A phenylalanine on a loop of thiamine phosphate synthase from Sphingobacterium stood out at this site, with two helices of a 63-residue minibinder gathered around its ring. Nothing here was measured: every structure and every effect on binding was predicted.

Target sequence: MIVIISEQVVENEIETMRQLLQHDILLHIRRPFISPSEFESFTKELGTEYLDRLVVHQQHALAVKVGISRLHFNSSDRKNGLHLKYQETSTCSTSTHSIAEFNSLGAYWSYAFLSPIYPSISKQGYGLGNAVLKDLPQRTNHSCKLIALGGIHKDIIQEALDAGADDVAMLGSIWQAKDPVSYLESCLSKVEL

Starting binder: QQFTIKEILMEIIKIPYQILKAIKRAENGESAENAEYDDEFDYDDDPDVQFLQKLFRLVLQLQ

Here is the predicted structure of the unmutated complex.
Amino acid sequence: MIVIISEQVVENEIETMRQLLQHDILLHIRRPFISPSEFESFTKELGTEYLDRLVVHQQHALAVKVGISRLHFNSSDRKNGLHLKYQETSTCSTSTHSIAEFNSLGAYWSYAFLSPIYPSISKQGYGLGNAVLKDLPQRTNHSCKLIALGGIHKDIIQEALDAGADDVAMLGSIWQAKDPVSYLESCLSKVEL
Amino acid sequence: QQFTIKEILMEIIKIPYQILKAIKRAENGESAENAEYDDEFDYDDDPDVQFLQKLFRLVLQLQ
């Protein structure tokens, strides 16, 4: 199970993240315009005991310096080769938006997001024509774990797994919940890992 | 306290990024209530978003 943090700072987010990390999850830290000082403050506030469960999208060099070994490179980062200098020091993940793109990934990638799996209810027309759940049977790449992302909520996790995803990632359903920690716990109990 | 030119540039880049996301969400018919949480990754491949992210990274490298 993967949880992605909100792009915007959320009230009490550090304590919420610590509580989420009491469960066996990876936490993806994606803040497109986070500064080095903001990144350092974030990791110190969270606590050094959680660094091996963090997956960092920005500030890759600083992440490695502070002891984080899991890095994420989006589709653009991958196409520009930004991951190449971390091959010896880091476990890397990436993002894909079609089954053809996922199938083209080499074994270098520990896992990749495939999105959007389900239509977003907040986007009229967006994701409906691009929802990739139906394309999962076309998967040919099993050297990289496939993580279903986009429209994931507790009632459809098992459907994503049954369709061929290796795991799921959640963003909106976690952070829109009144209690993100209780919501994650309900999700974990439903999948019977 | 005075902010450095570097610090000012880093904050200024965030404004067009948020405006660009709002425009892209409106073009896609998104509800503002749920837009921030459901599909944040889909905009990372937009050329204008990539340009702003590159610009931010270059500003971070300034002495």

That phenylalanine, target F33, lay against binder I13, K14 and Y17 of helix 1 and Q53 and F56 of helix 3. The acidic helix 2 reached toward target R30, H97, L171 and G172. All mutations were in the binder, and each design was compared with its parent, the best design up to that point.

## Design 1: E36M

E36M replaced a helix 2 glutamate that only grazed target Q8. Predicted binding was essentially unchanged. The binder shifted and the methionine found no lasting partner, so a marginal contact had apparently been given up at little cost. The starting design remained the parent.

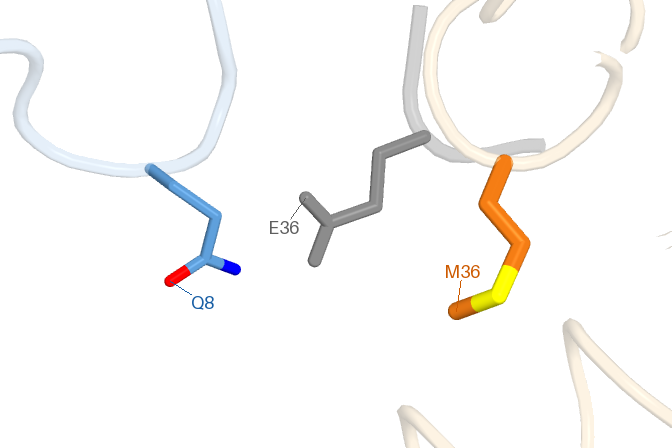
E36M near target Q8, with the old side chain gray, the new one orange and target residues blue. These views use one predicted model apiece and draw its polar contacts as dashes; some don't hold up in repeat predictions, and the text doesn't count them.

## Design 2: E30F

Binder E30, in a loop, had no persistent contact with the target before the E30F mutation. The design was level with the parent by the score and was set aside. The new ring lay against target S120, and in the shifted pose binder Y37 exchanged target Q176 for H153. A small polar serine probably offered little surface for burying a ring.

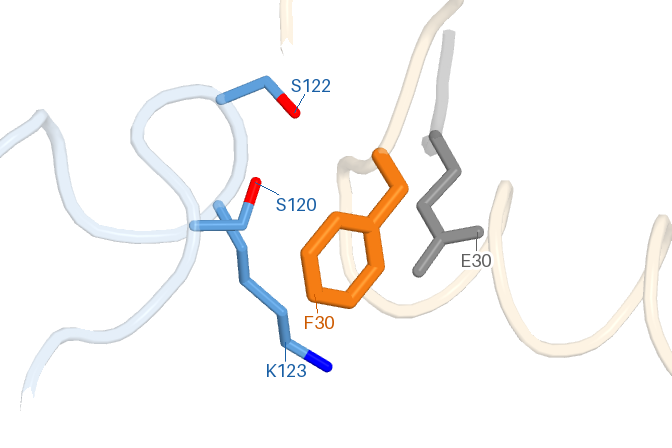
E30F with target S120, S122 and K123.

## Design 3: D44W, L52Y, R57I

In helix 2, D44 formed a salt bridge with target R30 and touched target N74. In helix 3, L52 brushed target F33 and R57 had no regular partner. Together, D44W, L52Y and R57I were computed to be unfavorable and were dropped. No reliable pose emerged. Putting a bulky tryptophan in place of a paired charge may have hurt, but the three effects could not be separated.

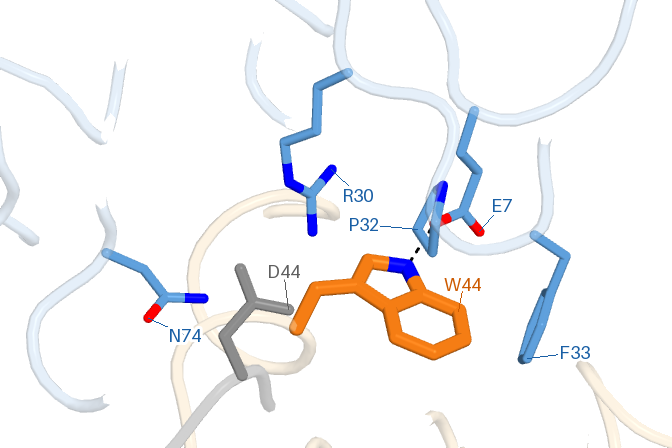
D44W with target E7, R30, P32, F33 and N74.

## Design 4: R57V

R57V put a small hydrophobic side chain in place of the same unengaged arginine. The mutation was computed to be neutral and was not kept. Valine also stayed clear of the target, although binder D45 gained a hydrogen bond to target S75. Position 57 seemed to contribute little.

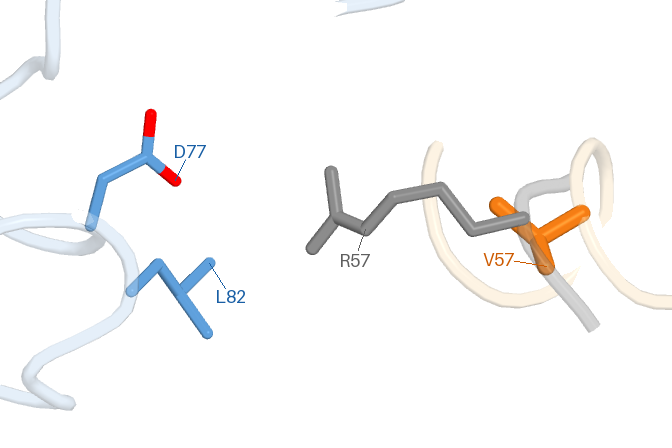
R57V with target D77 and L82.

## Design 5: F56V

F56V shortened a helix 3 residue that rested on target F33 and I34. The design was predicted to bind about as tightly as the parent, which was retained. Valine kept the contact with target F33 but not I34. As the binder moved, its M10 reached target F33 and its E40 reached target L149, perhaps making up for the lost ring.

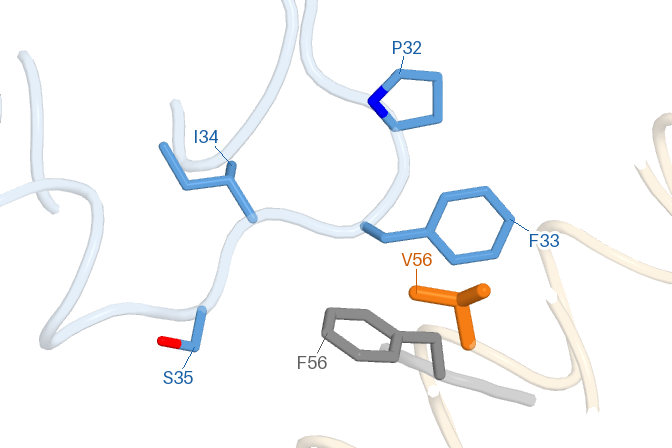
F56V with target P32, F33, I34 and S35.

## Design 6: E40W, D44Q, Q53F

Binder E40 lay against target L171, D44 paired with target R30, and Q53 leaned on target F33. The combination of E40W, D44Q and Q53F was predicted to impair binding and was discarded. The binder could not be placed with confidence. Crowding by the aromatic side chains and loss of the aspartate's charge were both possible causes, and neither was tested alone.

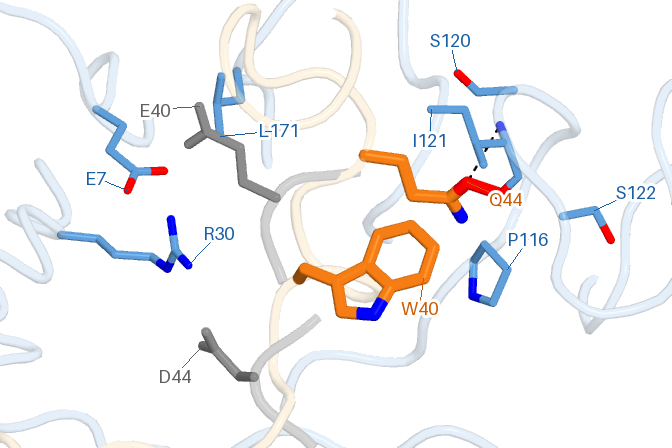
E40W and D44Q with target E7, R30, P116, S120 and L171.

## Design 7: F56L

F56L put leucine where the binder's phenylalanine met target F33 and I34. This design was inferior by the score, and the parent stayed. Its pose was too uncertain to interpret. Since the still smaller valine had been tolerated, a simple loss of bulk did not explain the result.

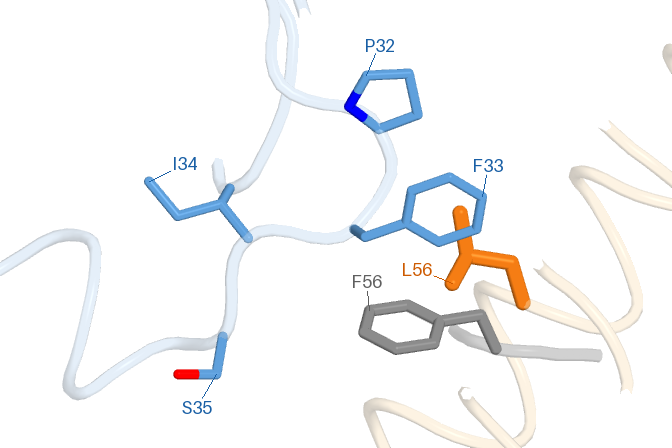
F56L with target P32, F33, I34 and S35.

## Design 8: D38F

D38F replaced a helix 2 aspartate in light contact with target S120 and Q176. It made no appreciable difference to predicted binding and was not carried forward. After a shift in pose, the ring only skimmed target P119, I121 and G172, probably too loosely to gain from being hydrophobic.

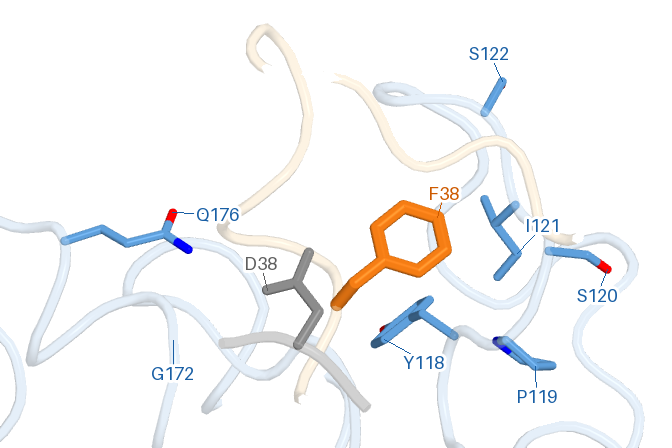
D38F with target P119, S120, I121, G172 and Q176.

## Design 9: K21Y

K21 in helix 1 formed a salt bridge with target E7. With K21Y, the design was predicted to bind more weakly, so the lysine stayed. There was no dependable pose to inspect. Tyrosine could not supply a positive charge to the glutamate, which suggested that the ion pair helped to position helix 1.

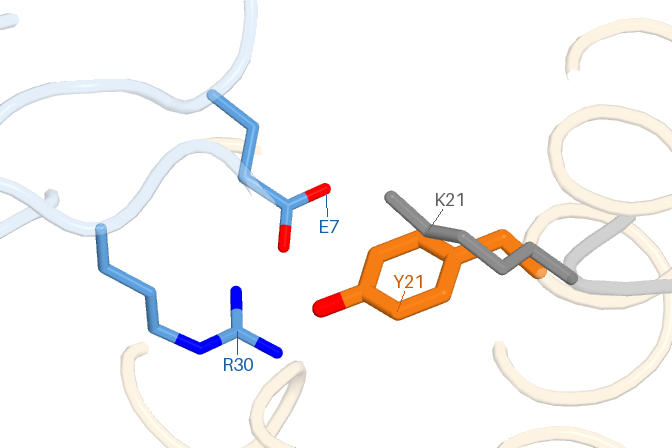
K21Y with target E7 and R30.

## Design 10: Y37Q

Y37 in helix 2 lay against target G172, W175 and Q176, with a backbone-to-backbone hydrogen bond to G172. Y37Q was predicted to improve binding and gave the new parent. Glutamine made only light contact with target I121, L171, G172 and Q176, while binder D45 came to rest on target S75. These contacts did not explain the gain, though a slimmer side chain may have let helix 2 sit more comfortably.

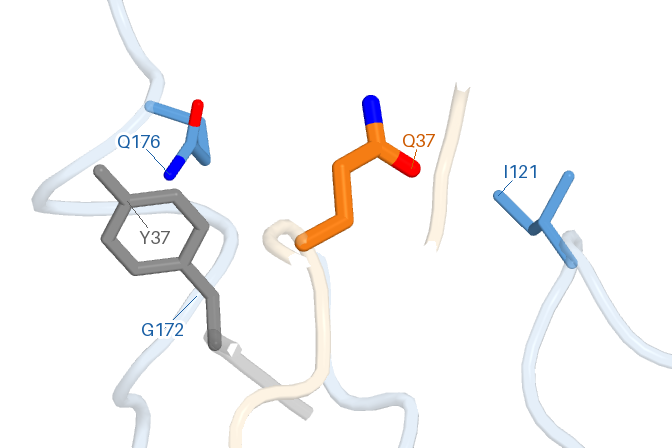
Y37Q with target I121, G172 and Q176, the old binder overlaid on the new pose.

## Design 11: F41E

In this parent, F41 of helix 2 nestled among target I4, R30, H57, F113 and L149. F41E was computed to be unfavorable and was not adopted. The glutamate touched target R30 and hydrogen-bonded to target S95, but the binder moved and its I13 left target F33. A carboxylate was probably a poor substitute for a ring in this largely hydrophobic pocket.

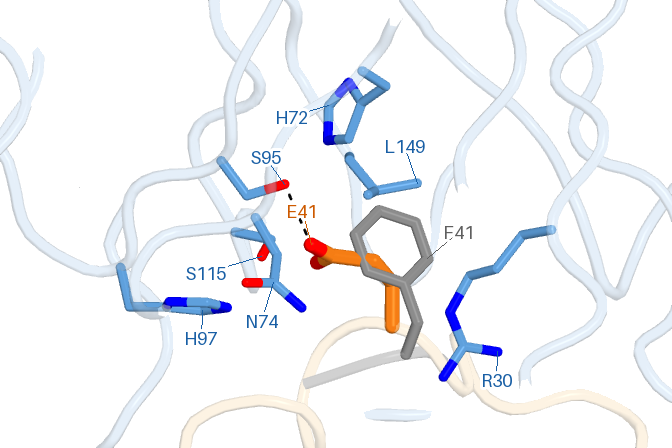
F41E with target R30, S95, H97 and L149.

## Design 12: N28L, E40I, D42M

N28, in helix 1, just reached target K123. In helix 2, E40 grazed target G150, G151 and L171, and D42 hydrogen-bonded to target S115. The design carrying N28L, E40I and D42M was superior by the score and became the parent.

In a shifted pose, binder L28 lay against target Y126 and binder I40 against target R30 and L149, while M42 had no stable partner. Binder M10 also met target S35. Better hydrophobic packing at positions 28 and 40 was a plausible reason, as was the removal of two acidic side chains, but no single mutation could be credited.

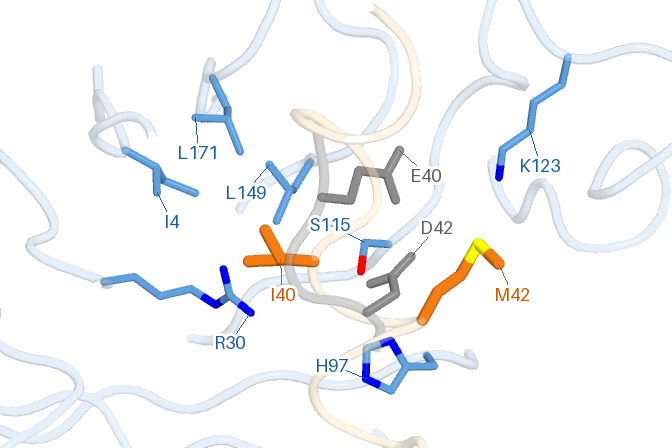
E40I and D42M with target I4, R30, S115, L149 and L171.

## Design 13: D38L

Binder D38 now hydrogen-bonded to the backbone of target G172. With D38L, the design was predicted to bind more tightly, and it became the next parent. The leucine itself held no consistent contact. Instead the binder repositioned, and its E36 met target L171 and hydrogen-bonded to the backbone of target G151 and G172. The salt bridge between binder D44 and target R30 was lost.

The benefit therefore seemed indirect, perhaps because removing one carboxylate let another settle against this loop. Phenylalanine here had been neutral in an earlier parent, so hydrophobicity alone was not a sufficient explanation.

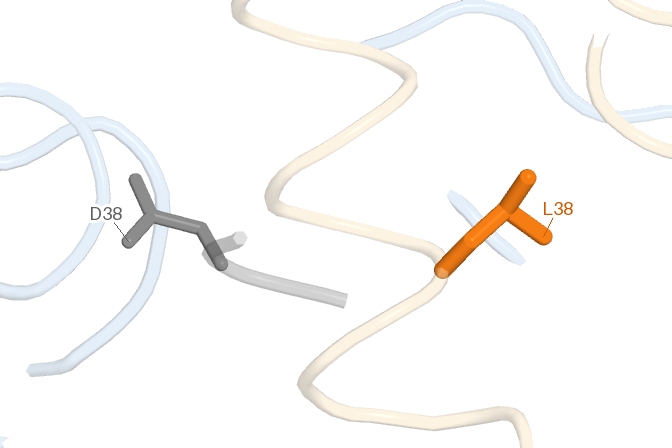
D38L, with the old binder overlaid on the new pose and no target residue close enough to be drawn.

## Design 14: E33K

E33K reversed the charge of a helix 2 residue that lightly touched target P119 and S120. It was predicted to impair binding severely and was rejected. Lysine only brushed target Q176, the binder shifted, and its E36 lost the hydrogen bonds to target G151 and G172. Binder D44 regained its salt bridge with target R30, evidently without compensating. Position 33's own slight contacts did not account for so large an effect, which may have come from the reseating of helix 2.

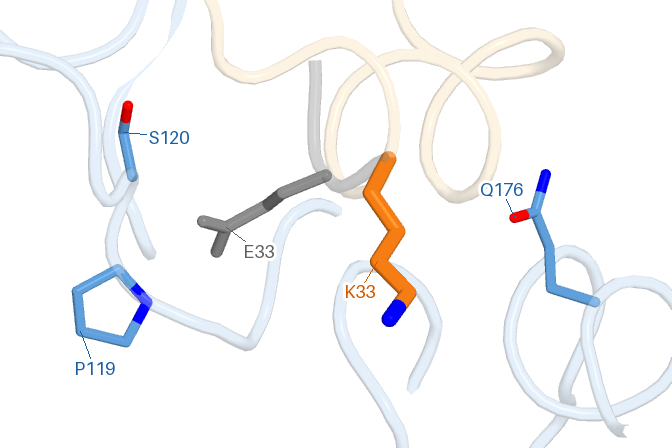
E33K with target P119, S120 and Q176.

## Design 15: F41E

F41E was tried in the current parent, where the ring lay against target H97, S115 and P116. Here it was computed to be favorable and was carried forward. The glutamate rested on target P116 and L128. Binder E36 exchanged its hydrogen bonds to target G151 and G172 for one to target S6, and binder K21 drew closer to target E7.

The contrast with design 11 probably reflected the surroundings. The ring had already left the hydrophobic pocket, so replacing it sacrificed less, and a charge may have been easier to accommodate by the loop.

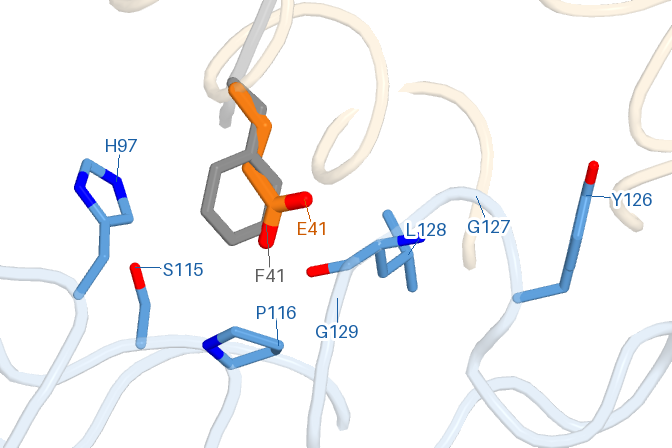
F41E with target H97, S115, P116, Y126 and L128.

## Design 16: K14R, E33K, D39G

Binder K14 lay on target F33 and formed a salt bridge with target E38. Binder E33 skimmed target G172 and Q176, and D39 sat against the like-charged target E7. With K14R, E33K and D39G together, the design was predicted to bind far more weakly, and the parent was kept.

Arginine preserved the salt bridge and hydrogen-bonded to the backbone of target F33. Binder K33 and G39 made backbone hydrogen bonds to target Q176 and R30, respectively, but binder Y17 and K21 no longer rested on target E7. E33K was a likely contributor, given design 14, and glycine may also have loosened helix 2.

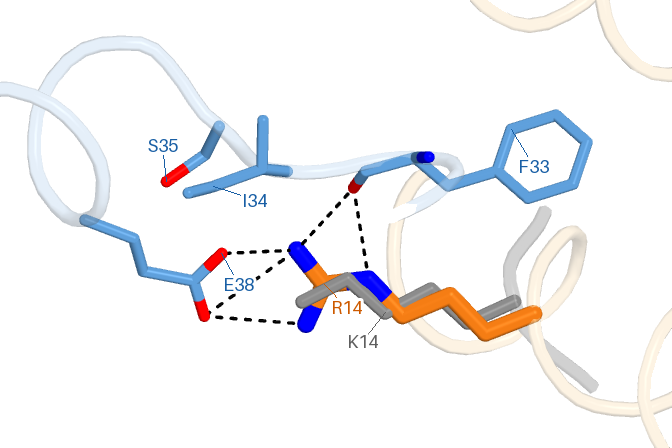
K14R with target F33, I34, S35 and E38.

## Design 17: K14R

K14R was made alone, at the lysine that touched target F33 and paired with target E38. The design was comparable to the parent by the score and did not replace it. Arginine again kept the salt bridge and bonded to the backbone of target F33, while binder M10 left target P36. Either basic residue seemed to serve, which pointed to E33K, D39G or their combination as the source of the loss in design 16.

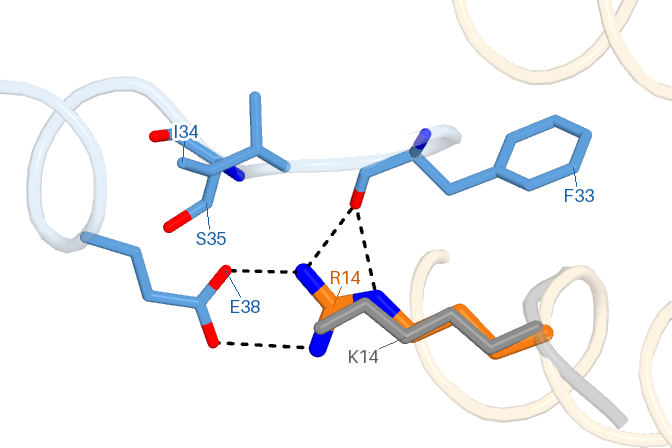
K14R on its own with target F33, I34, S35 and E38.

## What the target favored

Design 15 was the best overall, carrying N28L, Y37Q, D38L, E40I, F41E and D42M. It was predicted to bind far more tightly than the starting design, with a confidently modelled interface.

Final binder: QQFTIKEILMEIIKIPYQILKAIKRAELGESAENAEQLDIEMYDDDPDVQFLQKLFRLVLQLQ

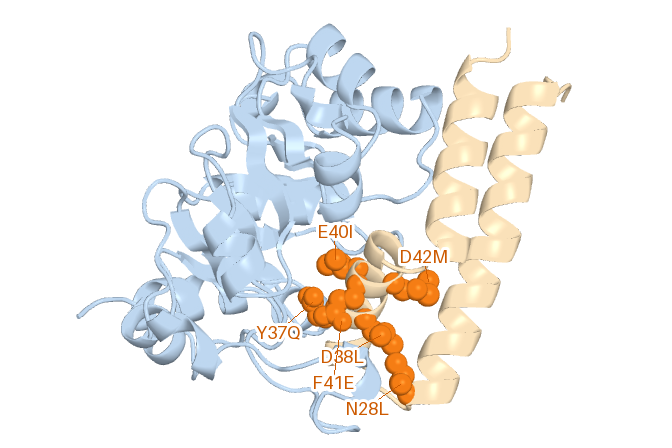
The final complex, with the target pale blue, the binder pale orange and the side chains that differ from the start as orange spheres.

The predictions favored enclosing target F33 with hydrophobic and aromatic surface, supplied by binder I13, Y17, Y43, L52 and F56 and the aliphatic parts of K14 and Q53. Binder M10 and L60 covered target P36 nearby. Basic side chains suited the flanking acids, with binder K21 at target E7 and lysine or arginine at binder position 14 facing target E38.

Along helix 2, the predictions preferred glutamine to tyrosine at 37 and leucine to aspartate at 38. Binder E36 and D44 supplied hydrogen bonds to target S6 and N74. Hydrophobic residues at binder positions 28 and 40 suited target Y126 and the R30 and L171 region, though they were only tested together with M42. Binder position 41 depended on the pose, favoring phenylalanine in the pocket by target L149 and glutamate beside target P116.

The predictions argued most strongly against lysine at binder position 33, and also against tyrosine at 21, leucine at 56 and the combinations that brought tryptophan into 40 or 44.